# Designing a nanobody against ENY2

The target is the transcription and mRNA export factor ENY2.

Target sequence: MDKTSEEKKREHQIKVKATINQKLIESGERERLKELLRTRLIECGWRDQLKLHCKEIVKQKGLENITVDDLVSEITPRARSLVPDEVKKEMLQRIKAFVGQQSNA

Starting nanobody, numbered sequentially rather than by an antibody scheme: QVQLVESGGGLVQVGGSLRLSCVVSGSVSNIKSMGWYRQAPGKRREMVADIFGDGNTEYAGSVKGRFTISRDNAKKTSYLQMNNVKPEDTGVYYCRLLGSSFYWGQGTQVTVSS

Co-folded model of the target and the binder:
Amino acid sequence: MDKTSEEKKREHQIKVKATINQKLIESGERERLKELLRTRLIECGWRDQLKLHCKEIVKQKGLENITVDDLVSEITPRARSLVPDEVKKEMLQRIKAFVGQQSNA
Amino acid sequence: QVQLVESGGGLVQVGGSLRLSCVVSGSVSNIKSMGWYRQAPGKRREMVADIFGDGNTEYAGSVKGRFTISRDNAKKTSYLQMNNVKPEDTGVYYCRLLGSSFYWGQGTQVTVSS
């Protein structure tokens, strides 16, 4: 017996996502988005803010008592909360615009 | 338009005190933090102090115990109380607001003289 209608629909969605990801990479848009994000985060002081937070965590716990994974786990919630909403929105809007340009809907 | 206006900078003697103010004008929503940064000649900008929406604070090690950041939500104002200032505290102090967007002030000069 062949695949069900739901299985075929899911397989189609997976193919569409893979195609969009491939087009993002091939077009260079993924790299442009990463560089834009980096630039915005530096401009808003996010990098300096997290650097200070990292130093405070290490000072409190001591280098001998913390692993890199521990530090990343402790910092990540703060790091995400400190991204300006405008930056998140800008990134999403560019991704949506790229997807729309690739669609012949 | 959102603007950050710093005031309170100037000349202060070593060991003295100075209070910086940063007033936010315009409509700002979803304030995540307000902070103070400084830049000395020939050096990179560094964070001095930050105060978050929940009231928690963070300080650079070089100013901890000497500087205090505070905020008046009703006045949309951030303060940096600088006590026992040192020559190393000389620089341009910038206010930064982080919310839905981010904003920087124009800076106010602090000069510590012996």

All structures and outcomes described here are model predictions, and none has been checked by experiment.

## The binder's CDR2 and CDR3 loops

What happens when the binder's phenylalanine 52 changes to aspartate and serine 100 to methionine? Predicted affinity decreases relative to the starting design. Phe52, in CDR2, lies against target Gln49, Arg78 and Leu82, while Ser100, in CDR3, makes backbone-to-backbone hydrogen bonds with target Asp85 and Glu86. The mutant cannot be placed reliably on the target, so its contacts are unknown, but a small, charged aspartate may be a poor substitute for the ring.

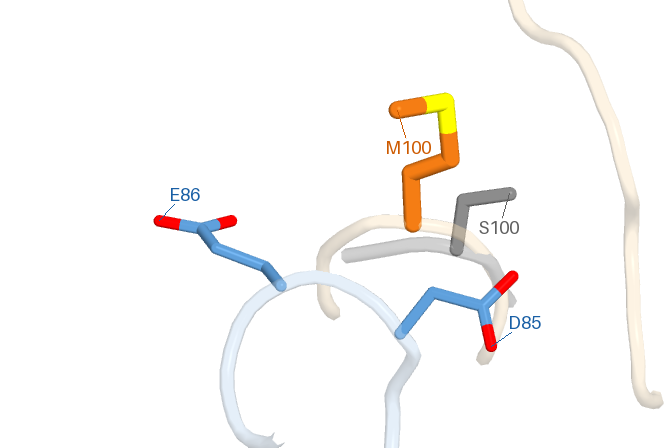
Serine 100 to methionine near target Asp85 and Glu86, with the old side chain in gray, the new one in orange and target residues in blue. Throughout, dashed lines are the polar contacts of just the one model drawn; the description keeps to bonds found in a majority of the models.

How does the binder fare with phenylalanine 52 to leucine, serine 100 to alanine and phenylalanine 102 to valine? Its predicted affinity decreases. Phe102, in CDR3, rests on target Glu43, Cys44 and Pro84. Both aromatic replacements remain hydrophobic but offer less surface, which could explain why no convincing binding mode emerges.

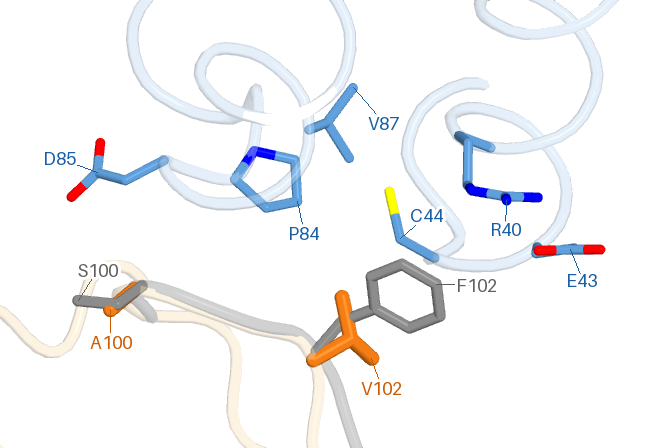
Phenylalanine 102 to valine and serine 100 to alanine, with target Glu43, Cys44, Pro84 and Asp85.

What about changing the binder's phenylalanine 52 to glutamate, serine 101 to histidine and phenylalanine 102 to lysine? The result is a decrease in predicted affinity. The substitutions remove both rings and the serine that hydrogen-bonds to target Glu86. The mutant's position is uncertain, though new charges plausibly fit badly against the nonpolar parts of the target's Leu82, Cys44 and Pro84.

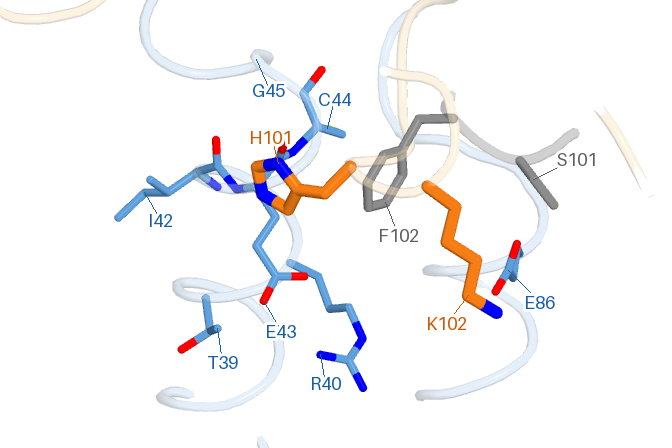
Phenylalanine 102 to lysine and serine 101 to histidine, overlaid on the earlier pose near target Glu43, Cys44 and Glu86.

What follows from glycine 99 to arginine, serine 100 to isoleucine and serine 101 to tyrosine in the binder's CDR3? Predicted affinity decreases, and the starting design remains the running best. Gly99 only grazes target Pro84 and Asp85, but the two serines hydrogen-bond to the target's Asp85–Glu86 stretch. Three larger residues in a row may crowd or reshape this turn, although no dependable complex is available to show it.

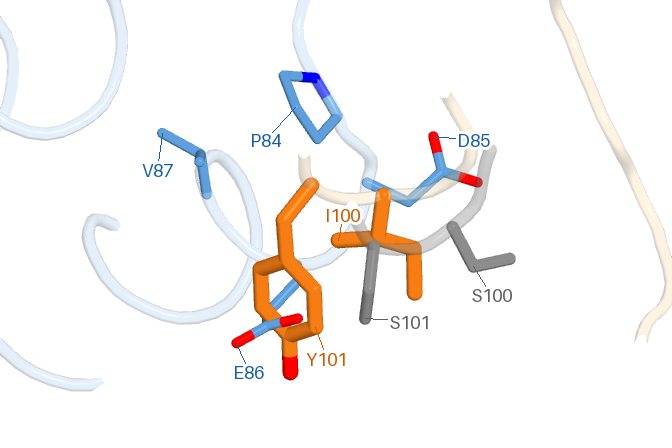
Serine 101 to tyrosine and serine 100 to isoleucine, superimposed on the earlier pose beside target Pro84 through Val87.

## Around target Cys44 and Gln49

What is the effect of phenylalanine 52 to isoleucine, arginine 96 to glutamine and serine 101 to lysine in the binder? Together they decrease predicted affinity. Arg96, at the base of CDR3, hydrogen-bonds to the target's Cys44 backbone and to its Gln49. Glutamine can also donate hydrogen bonds, but it is shorter and uncharged. With three substitutions and no trustworthy placement, the cause stays open.

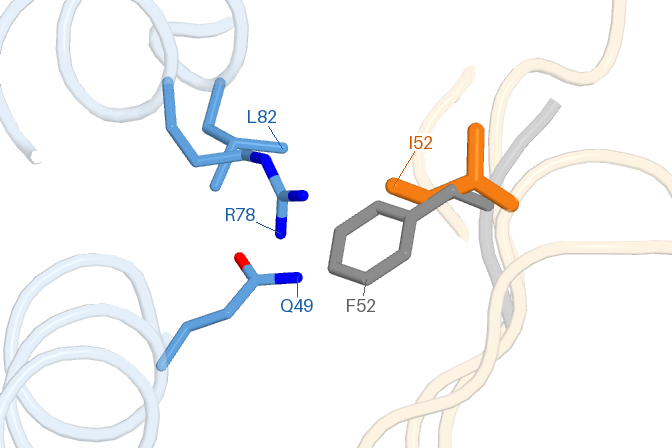
Phenylalanine 52 to isoleucine, laid onto the earlier pose with target Gln49, Arg78 and Leu82.

How does the binder respond to serine 33 to histidine and arginine 96 to leucine? Predicted affinity decreases. Ser33, in CDR1, shares target Gln49 with Arg96 as a hydrogen-bonding partner. Leucine's side chain cannot make such bonds, and histidine needs more room than serine, so this polar network may be disrupted. How the mutant would sit is unresolved.

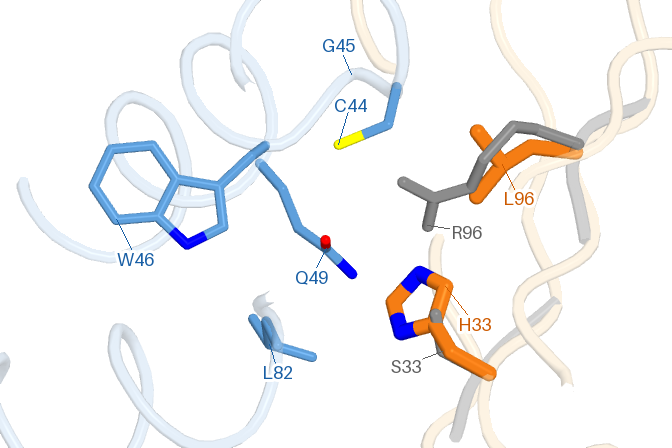
Arginine 96 to leucine and serine 33 to histidine, overlaid on the earlier pose near target Cys44, Gln49 and Leu82.

And if the binder's arginine 96 to leucine comes with phenylalanine 52 to tyrosine and glycine 99 to phenylalanine? The prediction is again for decreased affinity, with no clear binding mode. Tyrosine preserves the ring that faces target Arg78 and Leu82, but Arg96's hydrogen bonds are forfeited and a flexible glycine becomes bulky. The result says little about the tyrosine alone.

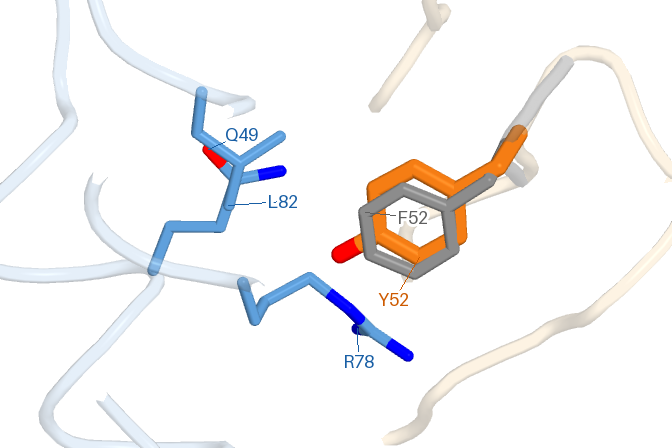
Phenylalanine 52 to tyrosine, placed on the earlier pose beside target Gln49, Arg78 and Leu82.

## Near target Leu52 and Pro84

What do glutamate 58 to threonine, leucine 98 to isoleucine and phenylalanine 102 to tyrosine do for the binder? Predicted affinity increases, and this mutant becomes the running best. Tyr102 keeps the ring's contacts with target Glu43, Cys44 and Pro84 and adds a hydrogen bond to Glu43. In CDR2, Thr58 leans on target Leu52, giving up glutamate's hydrogen bond to target His53 and salt bridge with target Arg78. Ile98, in CDR3, stays against target Pro84 but loses Leu82. The new hydrogen bond and the fit against Leu52 may outweigh these losses, though their contributions cannot be separated.

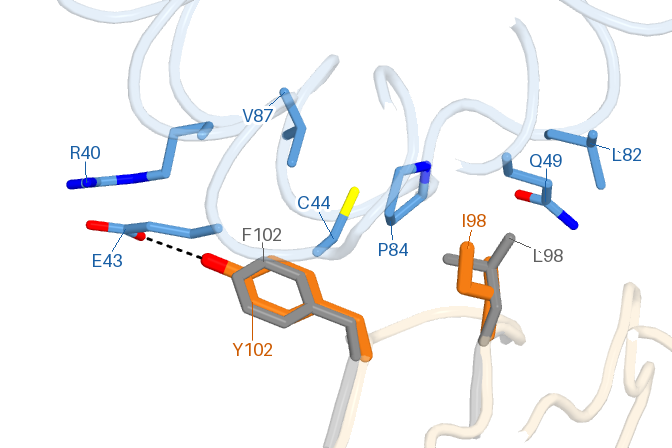
Phenylalanine 102 to tyrosine and leucine 98 to isoleucine among target Glu43, Cys44, Leu82 and Pro84.

Starting from this running best, what comes of arginine 96 to tyrosine and serine 100 to arginine? Predicted affinity decreases sharply. The binder loses the arginine that bonds to the target's Cys44 backbone. A new arginine near target Asp85 and Glu86 looks complementary in charge, yet the mutant has no reliable placement, suggesting that nearby opposite charges cannot make up for a disturbed fit.

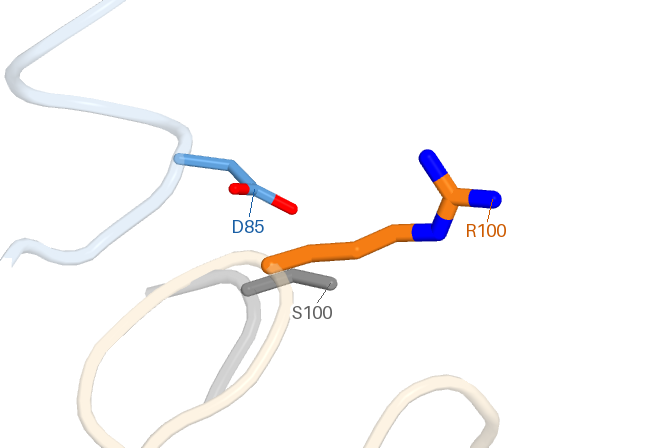
Serine 100 to arginine near target Asp85.

How do the binder's aspartate 50 to threonine, threonine 58 to valine and glycine 99 to lysine compare? They bring a large decrease in predicted affinity. Asp50, in CDR2, touches and hydrogen-bonds to target Gln49, and threonine lacks its carboxylate. Valine matches Thr58's shape without the hydroxyl, while lysine adds length and charge to the CDR3 turn. The modelled complex is too uncertain to show which matters most.

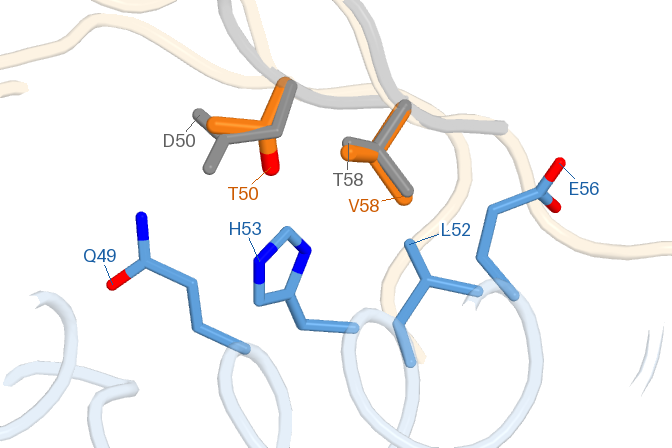
Threonine 58 to valine and aspartate 50 to threonine, overlaid on the earlier pose with target Gln49, Leu52, His53 and Glu56.

What if the binder takes serine 33 to asparagine, aspartate 50 to serine and isoleucine 98 to arginine? Predicted affinity decreases greatly, and no credible pose is found. Two hydrogen-bonding partners of target Gln49 change at once, and a long, charged side chain replaces the hydrophobic one on target Pro84. Either disturbance could be costly.

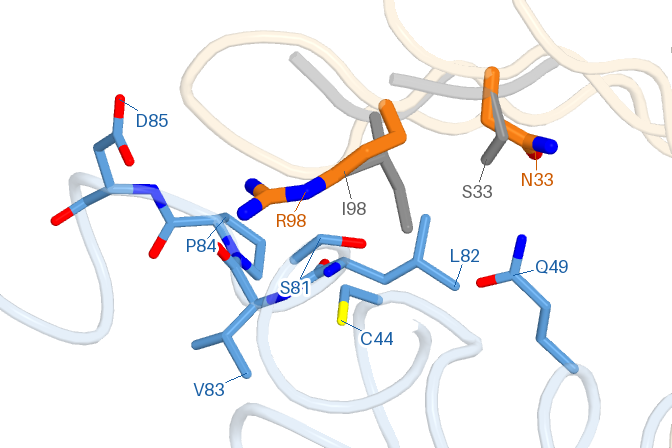
Isoleucine 98 to arginine and serine 33 to asparagine, superimposed on the earlier pose near target Gln49, Leu82 and Pro84.

## Along target Arg78, Asp85 and Glu86

What results from the binder's phenylalanine 52 to isoleucine and serine 100 to threonine? A large increase in predicted affinity makes this the new running best. Ile52 stays against target Arg78 but no longer reaches Leu82, and Thr100 retains the backbone bonds to target Asp85 and Glu86.

The gains appear elsewhere. The binder's Thr58 hydrogen-bonds to target Arg78, its Tyr59 backbone bonds to target Glu56, and its framework Tyr37 meets target Asp48, although its Ser33 loses the bond to target Gln49. The pair may let the binder settle more snugly. Ile52 also appeared in an earlier mutant with decreased predicted affinity, so its neighbours evidently matter.

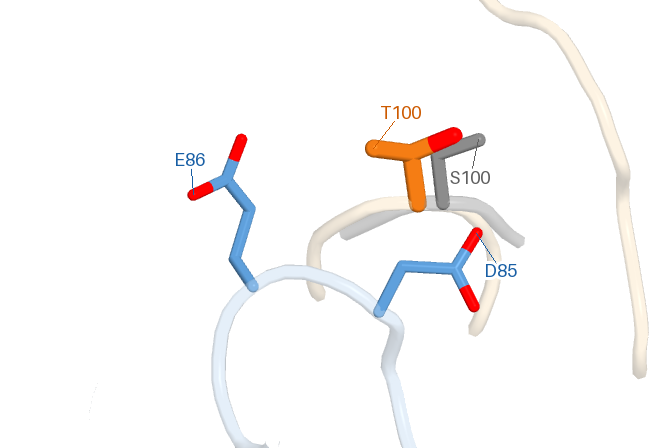
Serine 100 to threonine beside target Asp85 and Glu86.

Where do aspartate 50 to serine, threonine 100 to histidine and serine 101 to tryptophan leave the binder? Predicted affinity decreases steeply against the running best. Ser50 hydrogen-bonds to target Gln49, which Asp50 by now only rests against. However, His100 loses the backbone pairing with target Asp85 and Glu86, and Trp101 has no stable contact where serine touched Glu86.

The binder shifts, gaining contacts with target Gln49, Glu43 and Cys44, while its CDR1 residues Asn30 and Lys32 lose hydrogen bonds to target Asp85 and the Val83 backbone, respectively. The two rings may be too bulky for this turn.

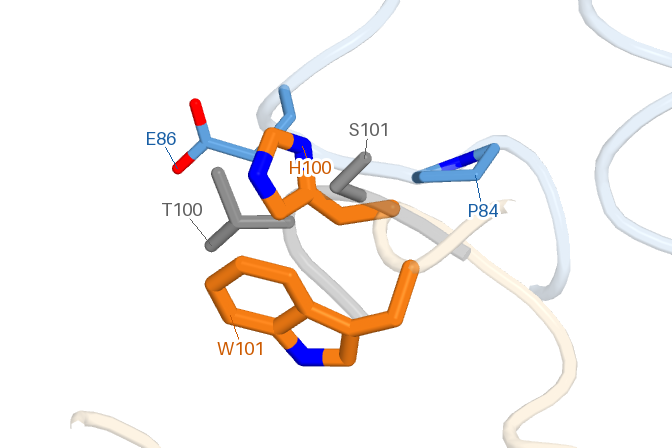
Threonine 100 to histidine and serine 101 to tryptophan near target Pro84 and Glu86, with the old binder laid onto the new pose.

What is the outcome of serine 33 to leucine and tyrosine 102 to glycine in the binder? Predicted affinity decreases markedly, leaving no well-defined complex. Ser33 only brushes target Leu82, whereas Tyr102 covers target Glu43, Cys44, Pro84 and Val87 and hydrogen-bonds to Glu43. Removing that whole side chain is the likelier cause, though leucine could also crowd the interface.

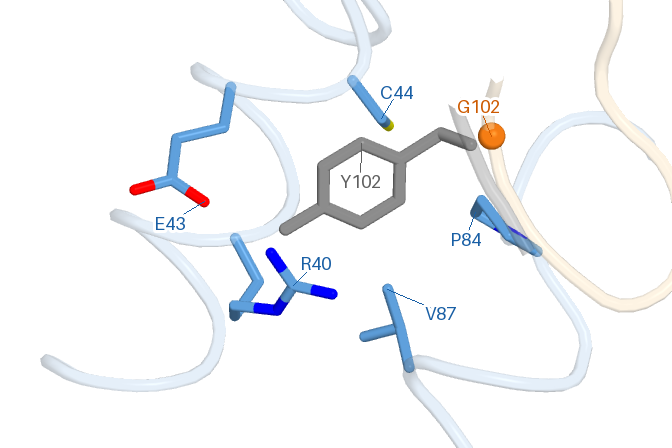
Tyrosine 102 to glycine, with target Glu43, Cys44, Pro84 and Val87.

How does a mutant with isoleucine 52 to serine, tyrosine 59 to arginine and threonine 100 to asparagine perform? Its predicted affinity decreases. The binder's Asn100 keeps the backbone pairing with target Asp85 and Glu86, and its Arg96 regains a bond to target Gln49. But Ser52 scarcely reaches target Arg78, Thr58 loses its bond to that arginine, and Arg59 lacks tyrosine's backbone bond to target Glu56. These losses point to a looser CDR2.

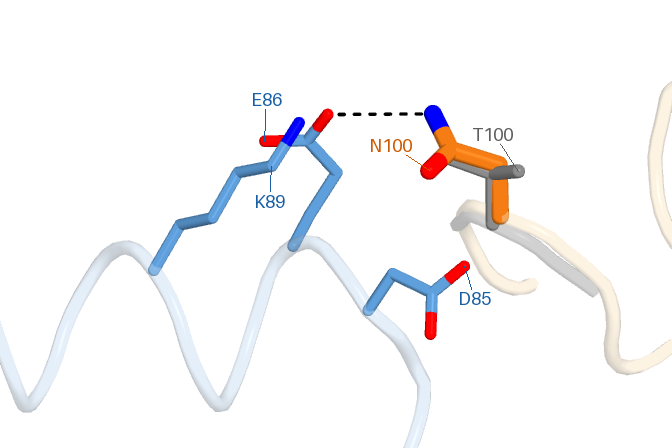
Threonine 100 to asparagine near target Asp85, Glu86 and Lys89.

What happens with the binder's aspartate 50 to glutamine, arginine 96 to aspartate and serine 101 to isoleucine? There is a large decrease in predicted affinity, and the mutant cannot be positioned with confidence. The substitutions alter contacts with target Gln49, Cys44 and Glu86. Aspartate cannot ordinarily donate a hydrogen bond to a backbone carbonyl as arginine can, so the link to Cys44 is probably lost.

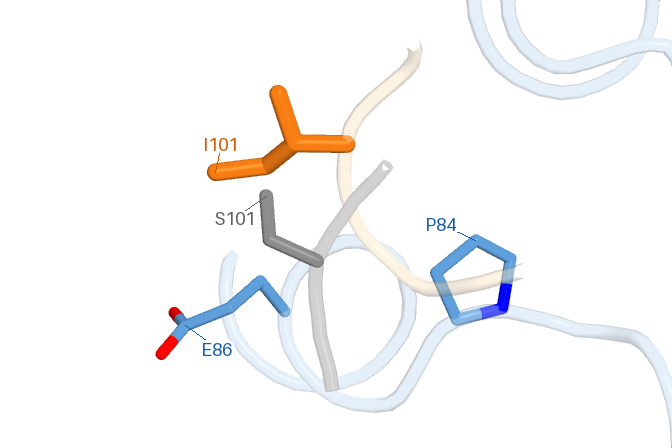
Serine 101 to isoleucine, overlaid on the earlier pose beside target Pro84 and Glu86.

## The CDR1 and CDR2 edges

What do asparagine 30 to aspartate, glycine 53 to lysine and asparagine 56 to serine bring to the binder? Predicted affinity increases, and the mutant becomes the running best. The contacts do not explain why. Asp30 trades a hydrogen bond to target Asp85 for an unfavorable proximity of like charges. Lys53, like glycine, makes no lasting contact, and Ser56, like asparagine, only skims target Arg78. The binder's Lys32 no longer sits close to the like-charged target Lys88, which may help, but it also exchanges a hydrogen bond to target Val83 for simple packing.

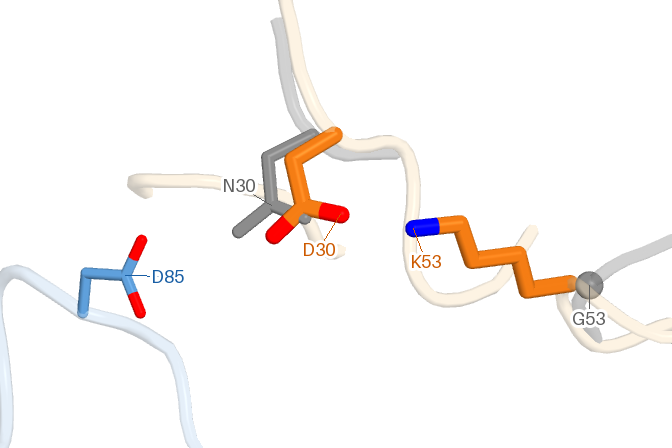
Asparagine 30 to aspartate and glycine 53 to lysine, with target Asp85.

## The interface as a whole

This last mutant is the best overall, with a confidently modelled interface and predicted affinity far above the starting design's. It carries Asp30, Ile52, Lys53, Ser56, Thr58, Ile98, Thr100 and Tyr102.

Final sequence: QVQLVESGGGLVQVGGSLRLSCVVSGSVSDIKSMGWYRQAPGKRREMVADIIKDGSTTYAGSVKGRFTISRDNAKKTSYLQMNNVKPEDTGVYYCRLIGTSYYWGQGTQVTVSS

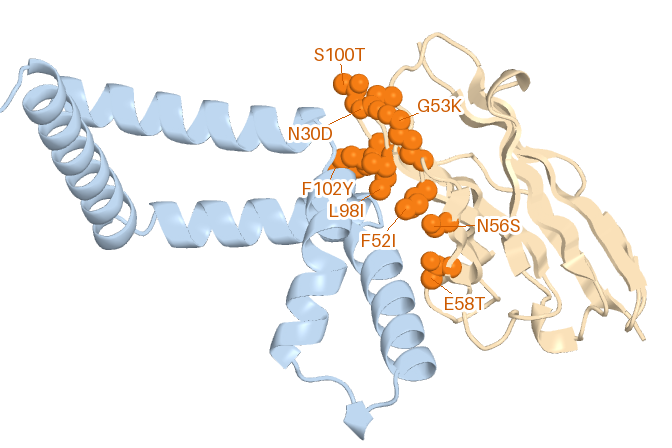
The final complex, with the target in pale blue, the binder in pale orange and side chains that differ from the start as orange spheres.

What does ENY2 want from a binder? Every mutant combines substitutions, so preferences at single positions are inferences. In CDR3, the predictions favor an aromatic ring at 102, with tyrosine covering target Cys44 and Pro84 and bonding to Glu43. They also favor a hydrophobic residue at 98 on the same patch and Arg96 reaching the target's Cys44 backbone. The turn seems best kept compact, with Gly99, Thr100 and Ser101 allowing backbone pairing with target Asp85 and Glu86.

In CDR2, the favored arrangement places Asp50 against target Gln49, Ile52 against target Arg78 and Thr58 against target Leu52. Salt bridges join the binder's Lys32 to target Asp85 and its Lys64 to target Glu56. The binder's framework helps too, with Tyr37 and Met47 around target Asp48 and Trp104 bonded to the target's Glu43 backbone.

The predictions argue against replacing the binder's Arg96, Asp50 or Ser33, removing the ring at 102, putting small polar or acidic residues at 52, or adding large side chains at 99 through 101. Every mutant that does one of these has decreased predicted affinity.